Designing a minibinder against fungal small nuclear ribonucleoprotein E

The target was a fungal small nuclear ribonucleoprotein E, one of the Sm proteins that form a ring around spliceosomal RNAs.

Target sequence: MSVIMAIARAEVKSPLNPSNMSGSAKVTKIMVQPINLIFRFLQQRSKVQIWLYEQTDIRIEGRIIGFDEFMSLVLDEAAEVTIKDGKRRELGRILLKGDNISLLRGE

The starting minibinder, 69 residues long: PSEVERIVREIRRRIRETGSASDDVISELLRLLRENEGDPHLVELILDVIEEALEAMDGNWVVIIFRNQ

Here is the predicted structure of the unmutated complex.
Amino acid sequence: MSVIMAIARAEVKSPLNPSNMSGSAKVTKIMVQPINLIFRFLQQRSKVQIWLYEQTDIRIEGRIIGFDEFMSLVLDEAAEVTIKDGKRRELGRILLKGDNISLLRGE
Amino acid sequence: PSEVERIVREIRRRIRETGSASDDVISELLRLLRENEGDPHLVELILDVIEEALEAMDGNWVVIIFRNQ
């Protein structure tokens, strides 16, 4: 399992990170634990938009109803949205493997 | 500095001047991050610029980058 790097709005400013690394370039930067932020999205029950790692012509929209420590997500009311024309294909409830996810956007 | 570093610093400058960023800017920064994940200096710079871009945009974002070893 490779090192996970995550950036989250507002929580990236947490002082928990500033002094711990001695400033060395030897360590992959770990800004914020993404599980905590995913949990917030789940609690809010809001729609999220998901950008995929290898397939950039579509995005997935849906509501997070479950996740695990590997950042795999269960989405409900999921849809595949084609970026060029905005065409939607409803997928219902799906599992997204965490290693296909580049970015989660709230709302 | 490398061509990538120059591009990323120009993106940062534009974000700071306009106070805004678009989805296309985020997409480009994520691509550059993926293509340069072996250079810790560039990774740190790109992540800083992604953070600045996301703060200039409306909404809540989480960026998740998996590394294959």

The site centred on the target strand from S102 to G106, flanked by an N-terminal segment around I7, a helix carrying L37 and F41, and a surface formed by W51, Y53 and R59. The binder's only strand paired with the target's strands, while its second helix lay across W51 and its third reached I7.

All structures here were computer models, and every effect on binding was predicted from them rather than measured. Each step edited the baseline, meaning the best design so far. Edited positions always belong to the binder.

Step 1. S27D+N60V was predicted to be beneficial. In the second helix, S27 had only grazed target W51 and R59, whereas D27 rested against W51 and formed a salt bridge with R59, displacing binder D23 from that role. In the strand, V60 gave up the asparagine's contact with target F41 and its backbone hydrogen bond to G106. The aspartate seemed the likelier source of the gain, but neither edit was tested alone. Both entered the baseline.

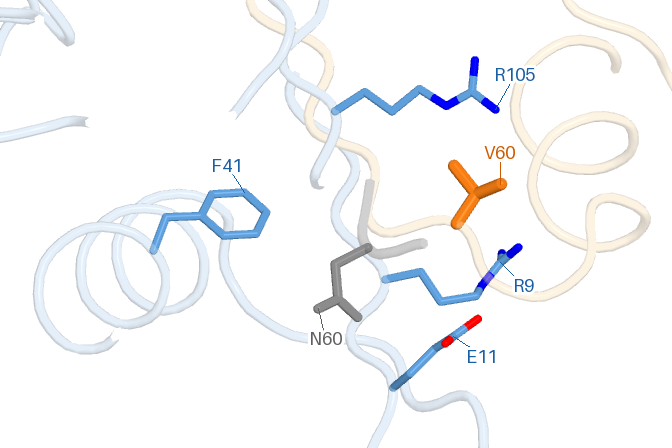
N60V with target R9, E11, F41 and R105, showing the old side chain in gray, the new one in orange and target residues in blue. Dashes in these pictures mark polar contacts in a single prediction; the description keeps to bonds found in a majority of the models.

Step 2. I26K+R34D was predicted to be strongly deleterious. In the baseline's second helix, I26 lay against target W51, and R34 leaned on Y53 and hydrogen-bonded to its backbone. The variant could not be placed reliably. Putting a charge into a hydrophobic contact or removing the long arginine could each have been responsible.

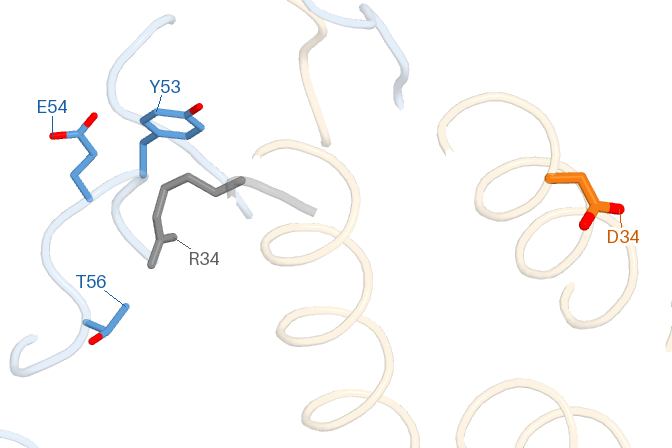
R34D, overlaid on the earlier design's pose, with target Y53, E54 and T56.

Step 3. The prediction for D27Q+D58E was neutral. Q27 touched target W51 and T56 but lost the salt bridge to R59, which binder D23 took back. In the loop before the strand, E58 made a backbone hydrogen bond to target R105. Gains and losses may have cancelled, and the baseline stayed unchanged.

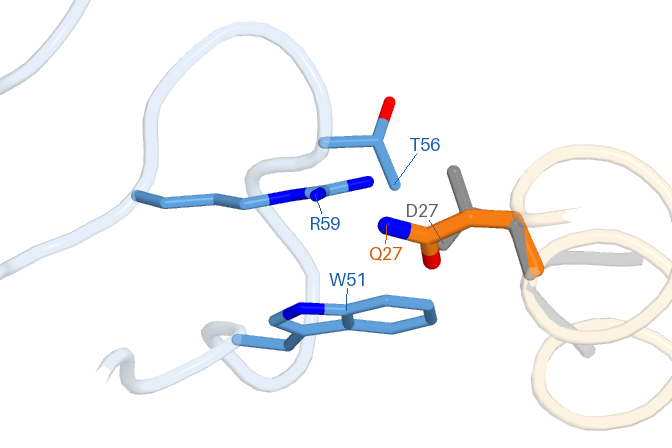
D27Q with target W51, T56 and R59.

Step 4. D27N+G59P came out as harmful in the prediction, with no dependable model of the complex. Asparagine removed the charge that had paired with target R59. G59 had only brushed target E11, but a proline there may have restricted the loop leading into the strand.

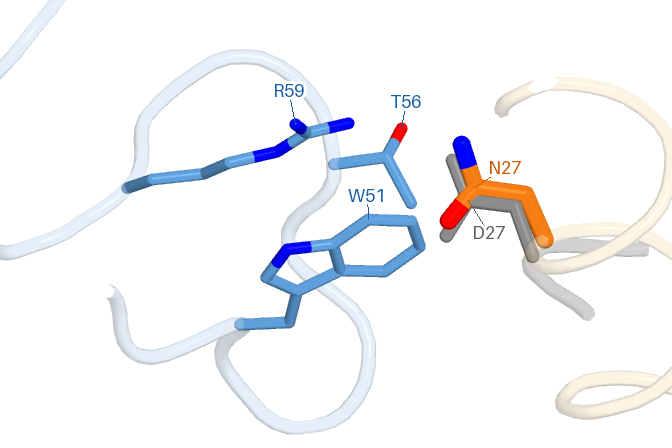
D27N beside target W51, T56 and R59.

Step 5. V63L, on its own, was predicted to be helpful. This strand valine had scarcely reached target I7, S102 and L103. Leucine, longer by a carbon, settled against M5, I7 and L103 and made a backbone hydrogen bond with I7, while binder L54 also gained contact with L103. The extra reach probably filled a hydrophobic gap between the target's N-terminal segment and its central strand. L63 joined the baseline.

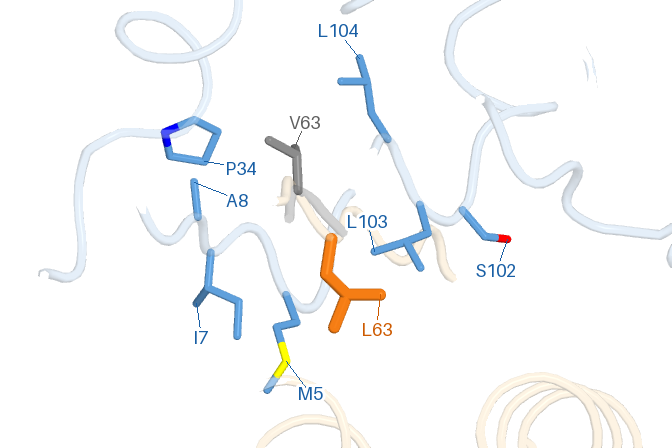
V63L among target M5, I7, S102 and L103.

Step 6. D27Y was predicted to be deleterious. The tyrosine lay against target W51, T56 and R59 and hydrogen-bonded to R59, while the salt bridge passed to binder D23. A broader footprint was therefore no improvement, perhaps because a compact carboxylate suited the arginine better than a neutral ring did.

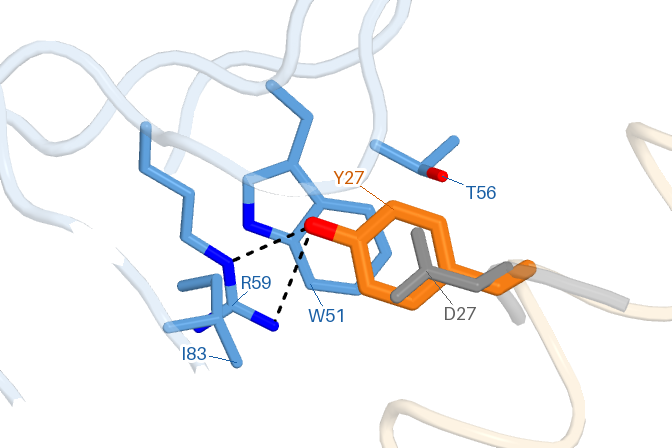
D27Y with target W51, T56, R59 and I83.

Step 7. A harmful effect was predicted for D58E+R67W. In this baseline, loop residue D58 formed a salt bridge with target K29, which the longer glutamate did not keep. Near the binder's C-terminus, W67 retained the arginine's backbone bond to target S2 and its contact with I4, though binder I64 lost touch with V3. The lost charge pair was a plausible cost, but the edits were not separated.

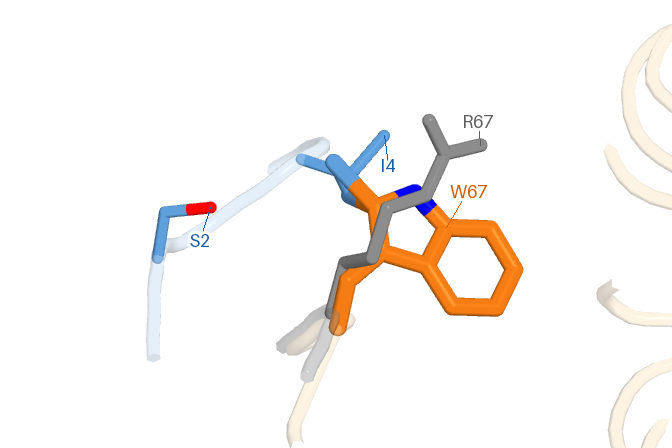
R67W beside target S2 and I4.

Step 8. D27I was predicted to be very harmful. Isoleucine touched target W51 and T56 but could not pair with R59, which again turned to binder D23. The contacts did not explain the size of the drop, since a similar exchange had been tolerated in step 3.

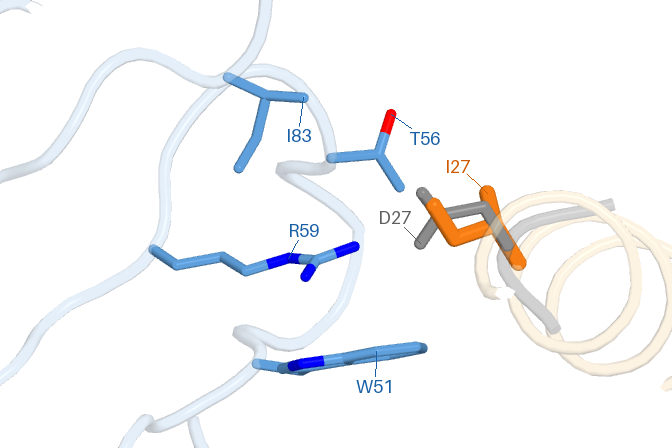
D27I with target W51, T56, R59 and I83.

Step 9. For I26Y+L54Y, the prediction was strongly deleterious, and no trustworthy arrangement of the two proteins emerged. I26 had rested on target W51, and L54, in the third helix, on target L103. Larger rings with polar tips may have crowded these contacts or disturbed the packing of the binder's own helices.

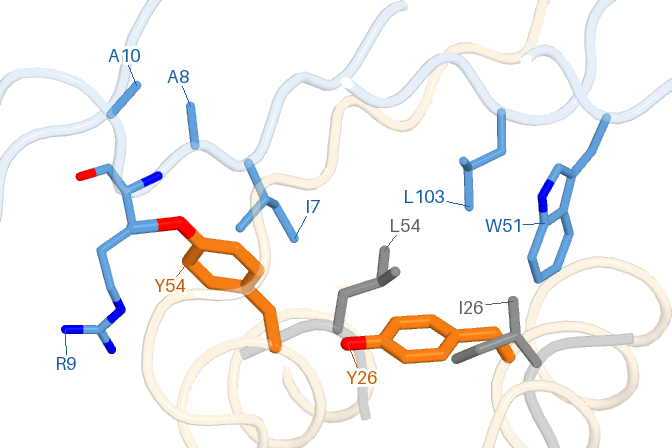
I26Y+L54Y with target I7, R9, W51 and L103.

Step 10. D27N+V62E was predicted to be severely harmful. V62 had pointed from the strand into a nonpolar patch of target A8, P34 and L37. The variant's placement was uncertain, but burying a carboxylate there would be expected to cost a great deal. D27N had also appeared in the milder loss of step 4, which cast suspicion on V62E without isolating it.

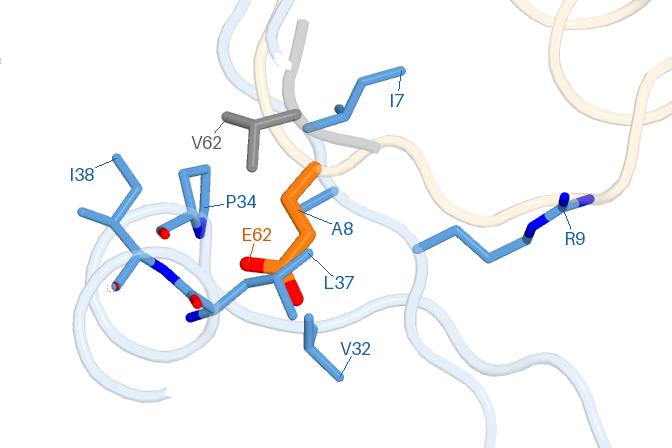
V62E, overlaid on the earlier design's pose, with target A8, P34, L37 and I38.

Step 11. A strongly deleterious effect was predicted for L30A+L63E, and the binder found no reliable position. L30 had been only at the fringe of target W51 and S102, whereas L63 sat among M5, I7 and L103. A charge in that greasy cluster seemed the likelier problem, although the alanine could also have weakened the binder's core.

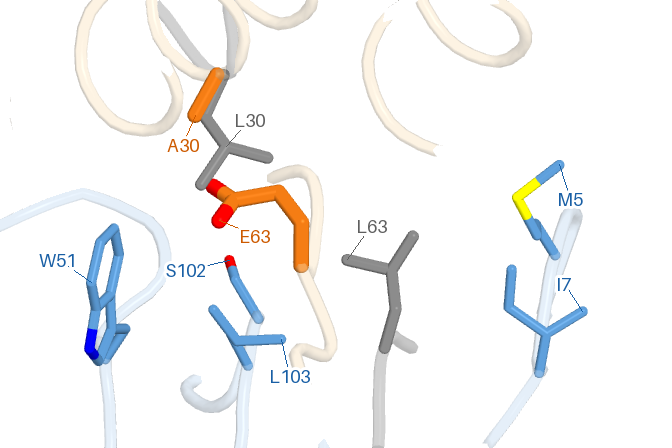
L30A+L63E, overlaid on the earlier design's pose, with target M5, I7, W51, S102 and L103.

Step 12. M57E was predicted to be harmful. This loop position lost its backbone hydrogen bond to target R9, as did binder G59, while V60 and W61 lost contact with target E11 and A8, respectively. Binder D58 ended up near the similarly charged E11. The added acid apparently rearranged the approach to the strand, so its effects spread to its neighbours.

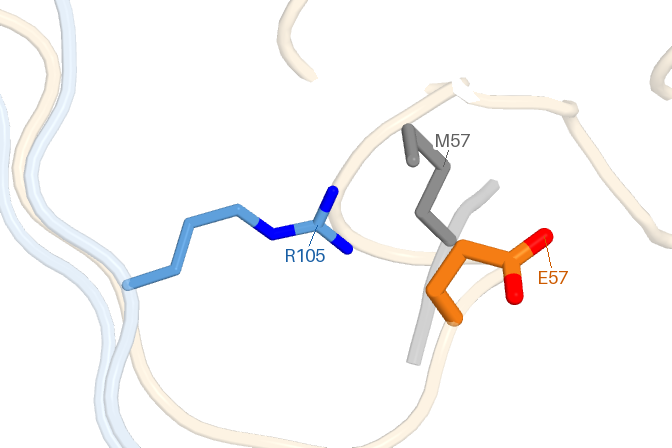
M57E with target R105.

Step 13. The strand edits W61Y+V62I were predicted to be deleterious. Y61 kept the backbone bond to target R9 but exchanged the tryptophan's contacts with I7 and A8 for L103. I62 retained the valine's contacts and added packing against target I38 and L104, while binder D58 lost its salt bridge to K29. The contacts did not single out either edit as the cause.

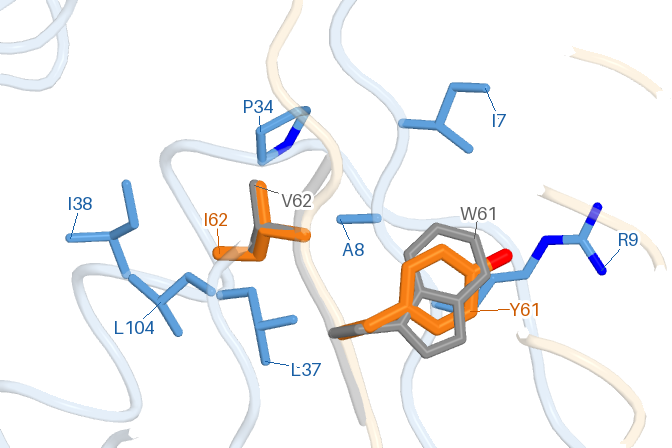
W61Y+V62I with target I7, A8, R9, L37, I38 and L104.

Step 14. E51F was harmless in the prediction, but offered no advantage and was not kept. Glutamate and phenylalanine both met target I7 from the third helix. Elsewhere, binder I64 traded target V3 for I101, and I65 lost its packing against I4. A more hydrophobic side chain here seemed to add little.

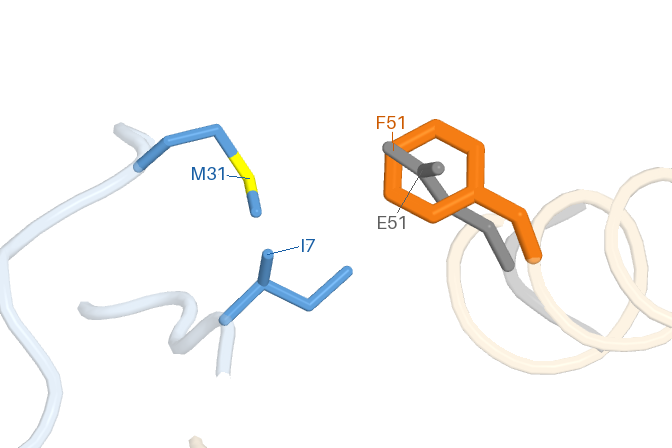
E51F beside target I7 and M31.

Step 15. W61I+R67T was predicted to be highly deleterious. I61 held the backbone bond to target R9 and touched L103, but no longer covered I7, A8 and R9. Binder L54, D58 and V60 also lost contacts with target L103, K29 and R9, respectively. Because T67 preserved the arginine's contacts, removing the aromatic ring was the more plausible explanation.

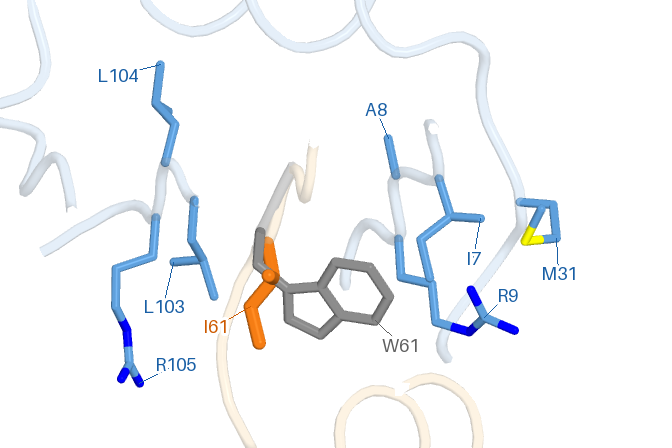
W61I with target I7, A8, R9, L103 and R105.

Step 16. D27V+R67L was predicted to be neutral and left the baseline as it was. V27 stayed on target W51, binder D23 took over the salt bridge to R59, and L67 kept the contacts with target S2 and I4. Aspartate at 27 was thus not indispensable. Valine may have fitted better than the larger isoleucine and tyrosine, or L67 may have offset a loss.

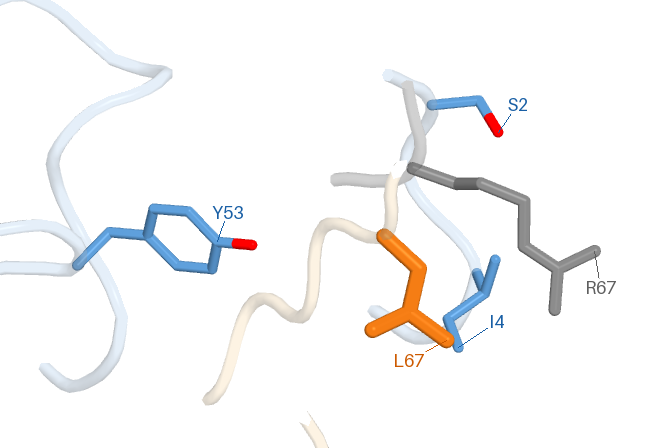
R67L with target S2, I4 and Y53.

Step 17. W61F+I65P was predicted to be beneficial, and the binder shifted on the target. F61 kept the backbone bond to target R9 and now lay against L103 and R105. Proline, which has no backbone NH, gave up the isoleucine's pairing with target I4 and M5 and rested on A6. Binder E51 and E55 replaced D58 as salt-bridge partners of target K29, and V60 reached L37, although L47 left M5 and G59 lost its bond to R9. The gain may have come from this overall reseating, and neither edit could be credited alone. Both were carried forward.

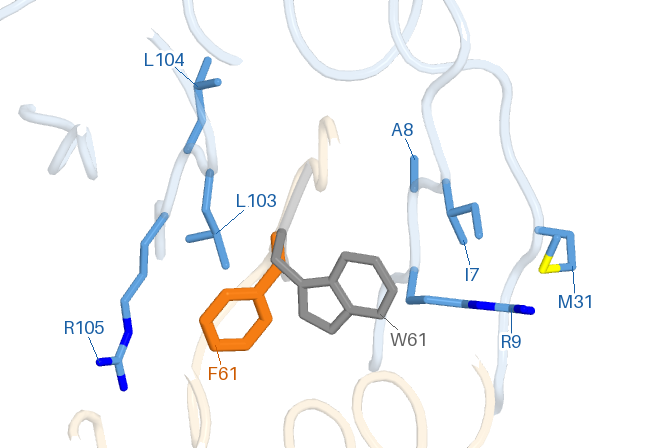
W61F with target I7, A8, R9, L103 and R105.

Step 18. I26V was predicted to be harmless, without improving on the baseline. The smaller valine still met target W51. Farther away, binder I64 gained packing against target S102, while a few contacts were lost, including the salt bridge from binder E55 to K29. Either branched hydrophobic side chain apparently sufficed, and I26 stayed.

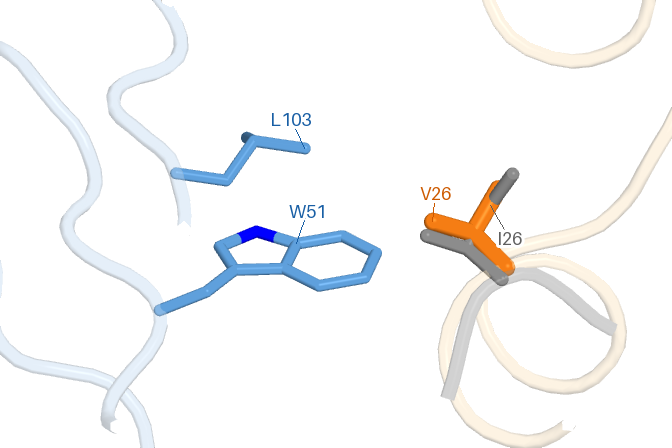
I26V beside target W51 and L103.

The best design overall came from step 17 and carried S27D+N60V+W61F+V63L+I65P. It was predicted to bind far better than the starting design, and its interface was modelled with confidence.

Final sequence: PSEVERIVREIRRRIRETGSASDDVIDELLRLLRENEGDPHLVELILDVIEEALEAMDGVFVLIPFRNQ

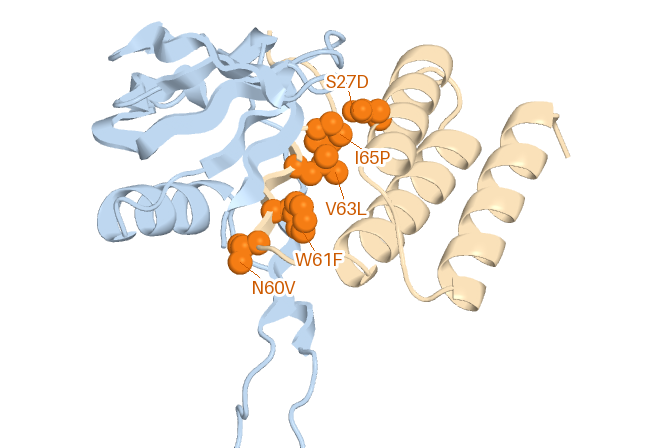
The final complex, with the target in pale blue, the binder in pale orange and side chains that differ from the start as orange spheres.

The predictions favored a binder built around a hydrophobic strand at positions 60 to 64, its backbone paired with target S102, L104 and G106 on one side and I7 and R9 on the other. V60 and V62 faced the target helix around L37, L63 reached I7 and L103, and I64 met M71 and I101. Leucine at 63 was the only gain traced to a single edit. Position 61 appeared to prefer an aromatic ring, with phenylalanine doing best in combination with proline at 65.

Around that strand, the predictions favored isoleucine or valine at 26 against target W51, and aspartate at 27 beside R59, although glutamine and valine at 27 were tolerated in paired edits. In the final model, acidic D23, E51 and E55 complemented target R105, R9 and K29, while R34 and R67 lay against Y53. The predictions argued against isoleucine or tyrosine at 27 and glutamate at 57. With less certainty, because these edits came in pairs, they also argued against tyrosines at 26 and 54, an acid at 34, and charges at the hydrophobic positions 26, 62 and 63.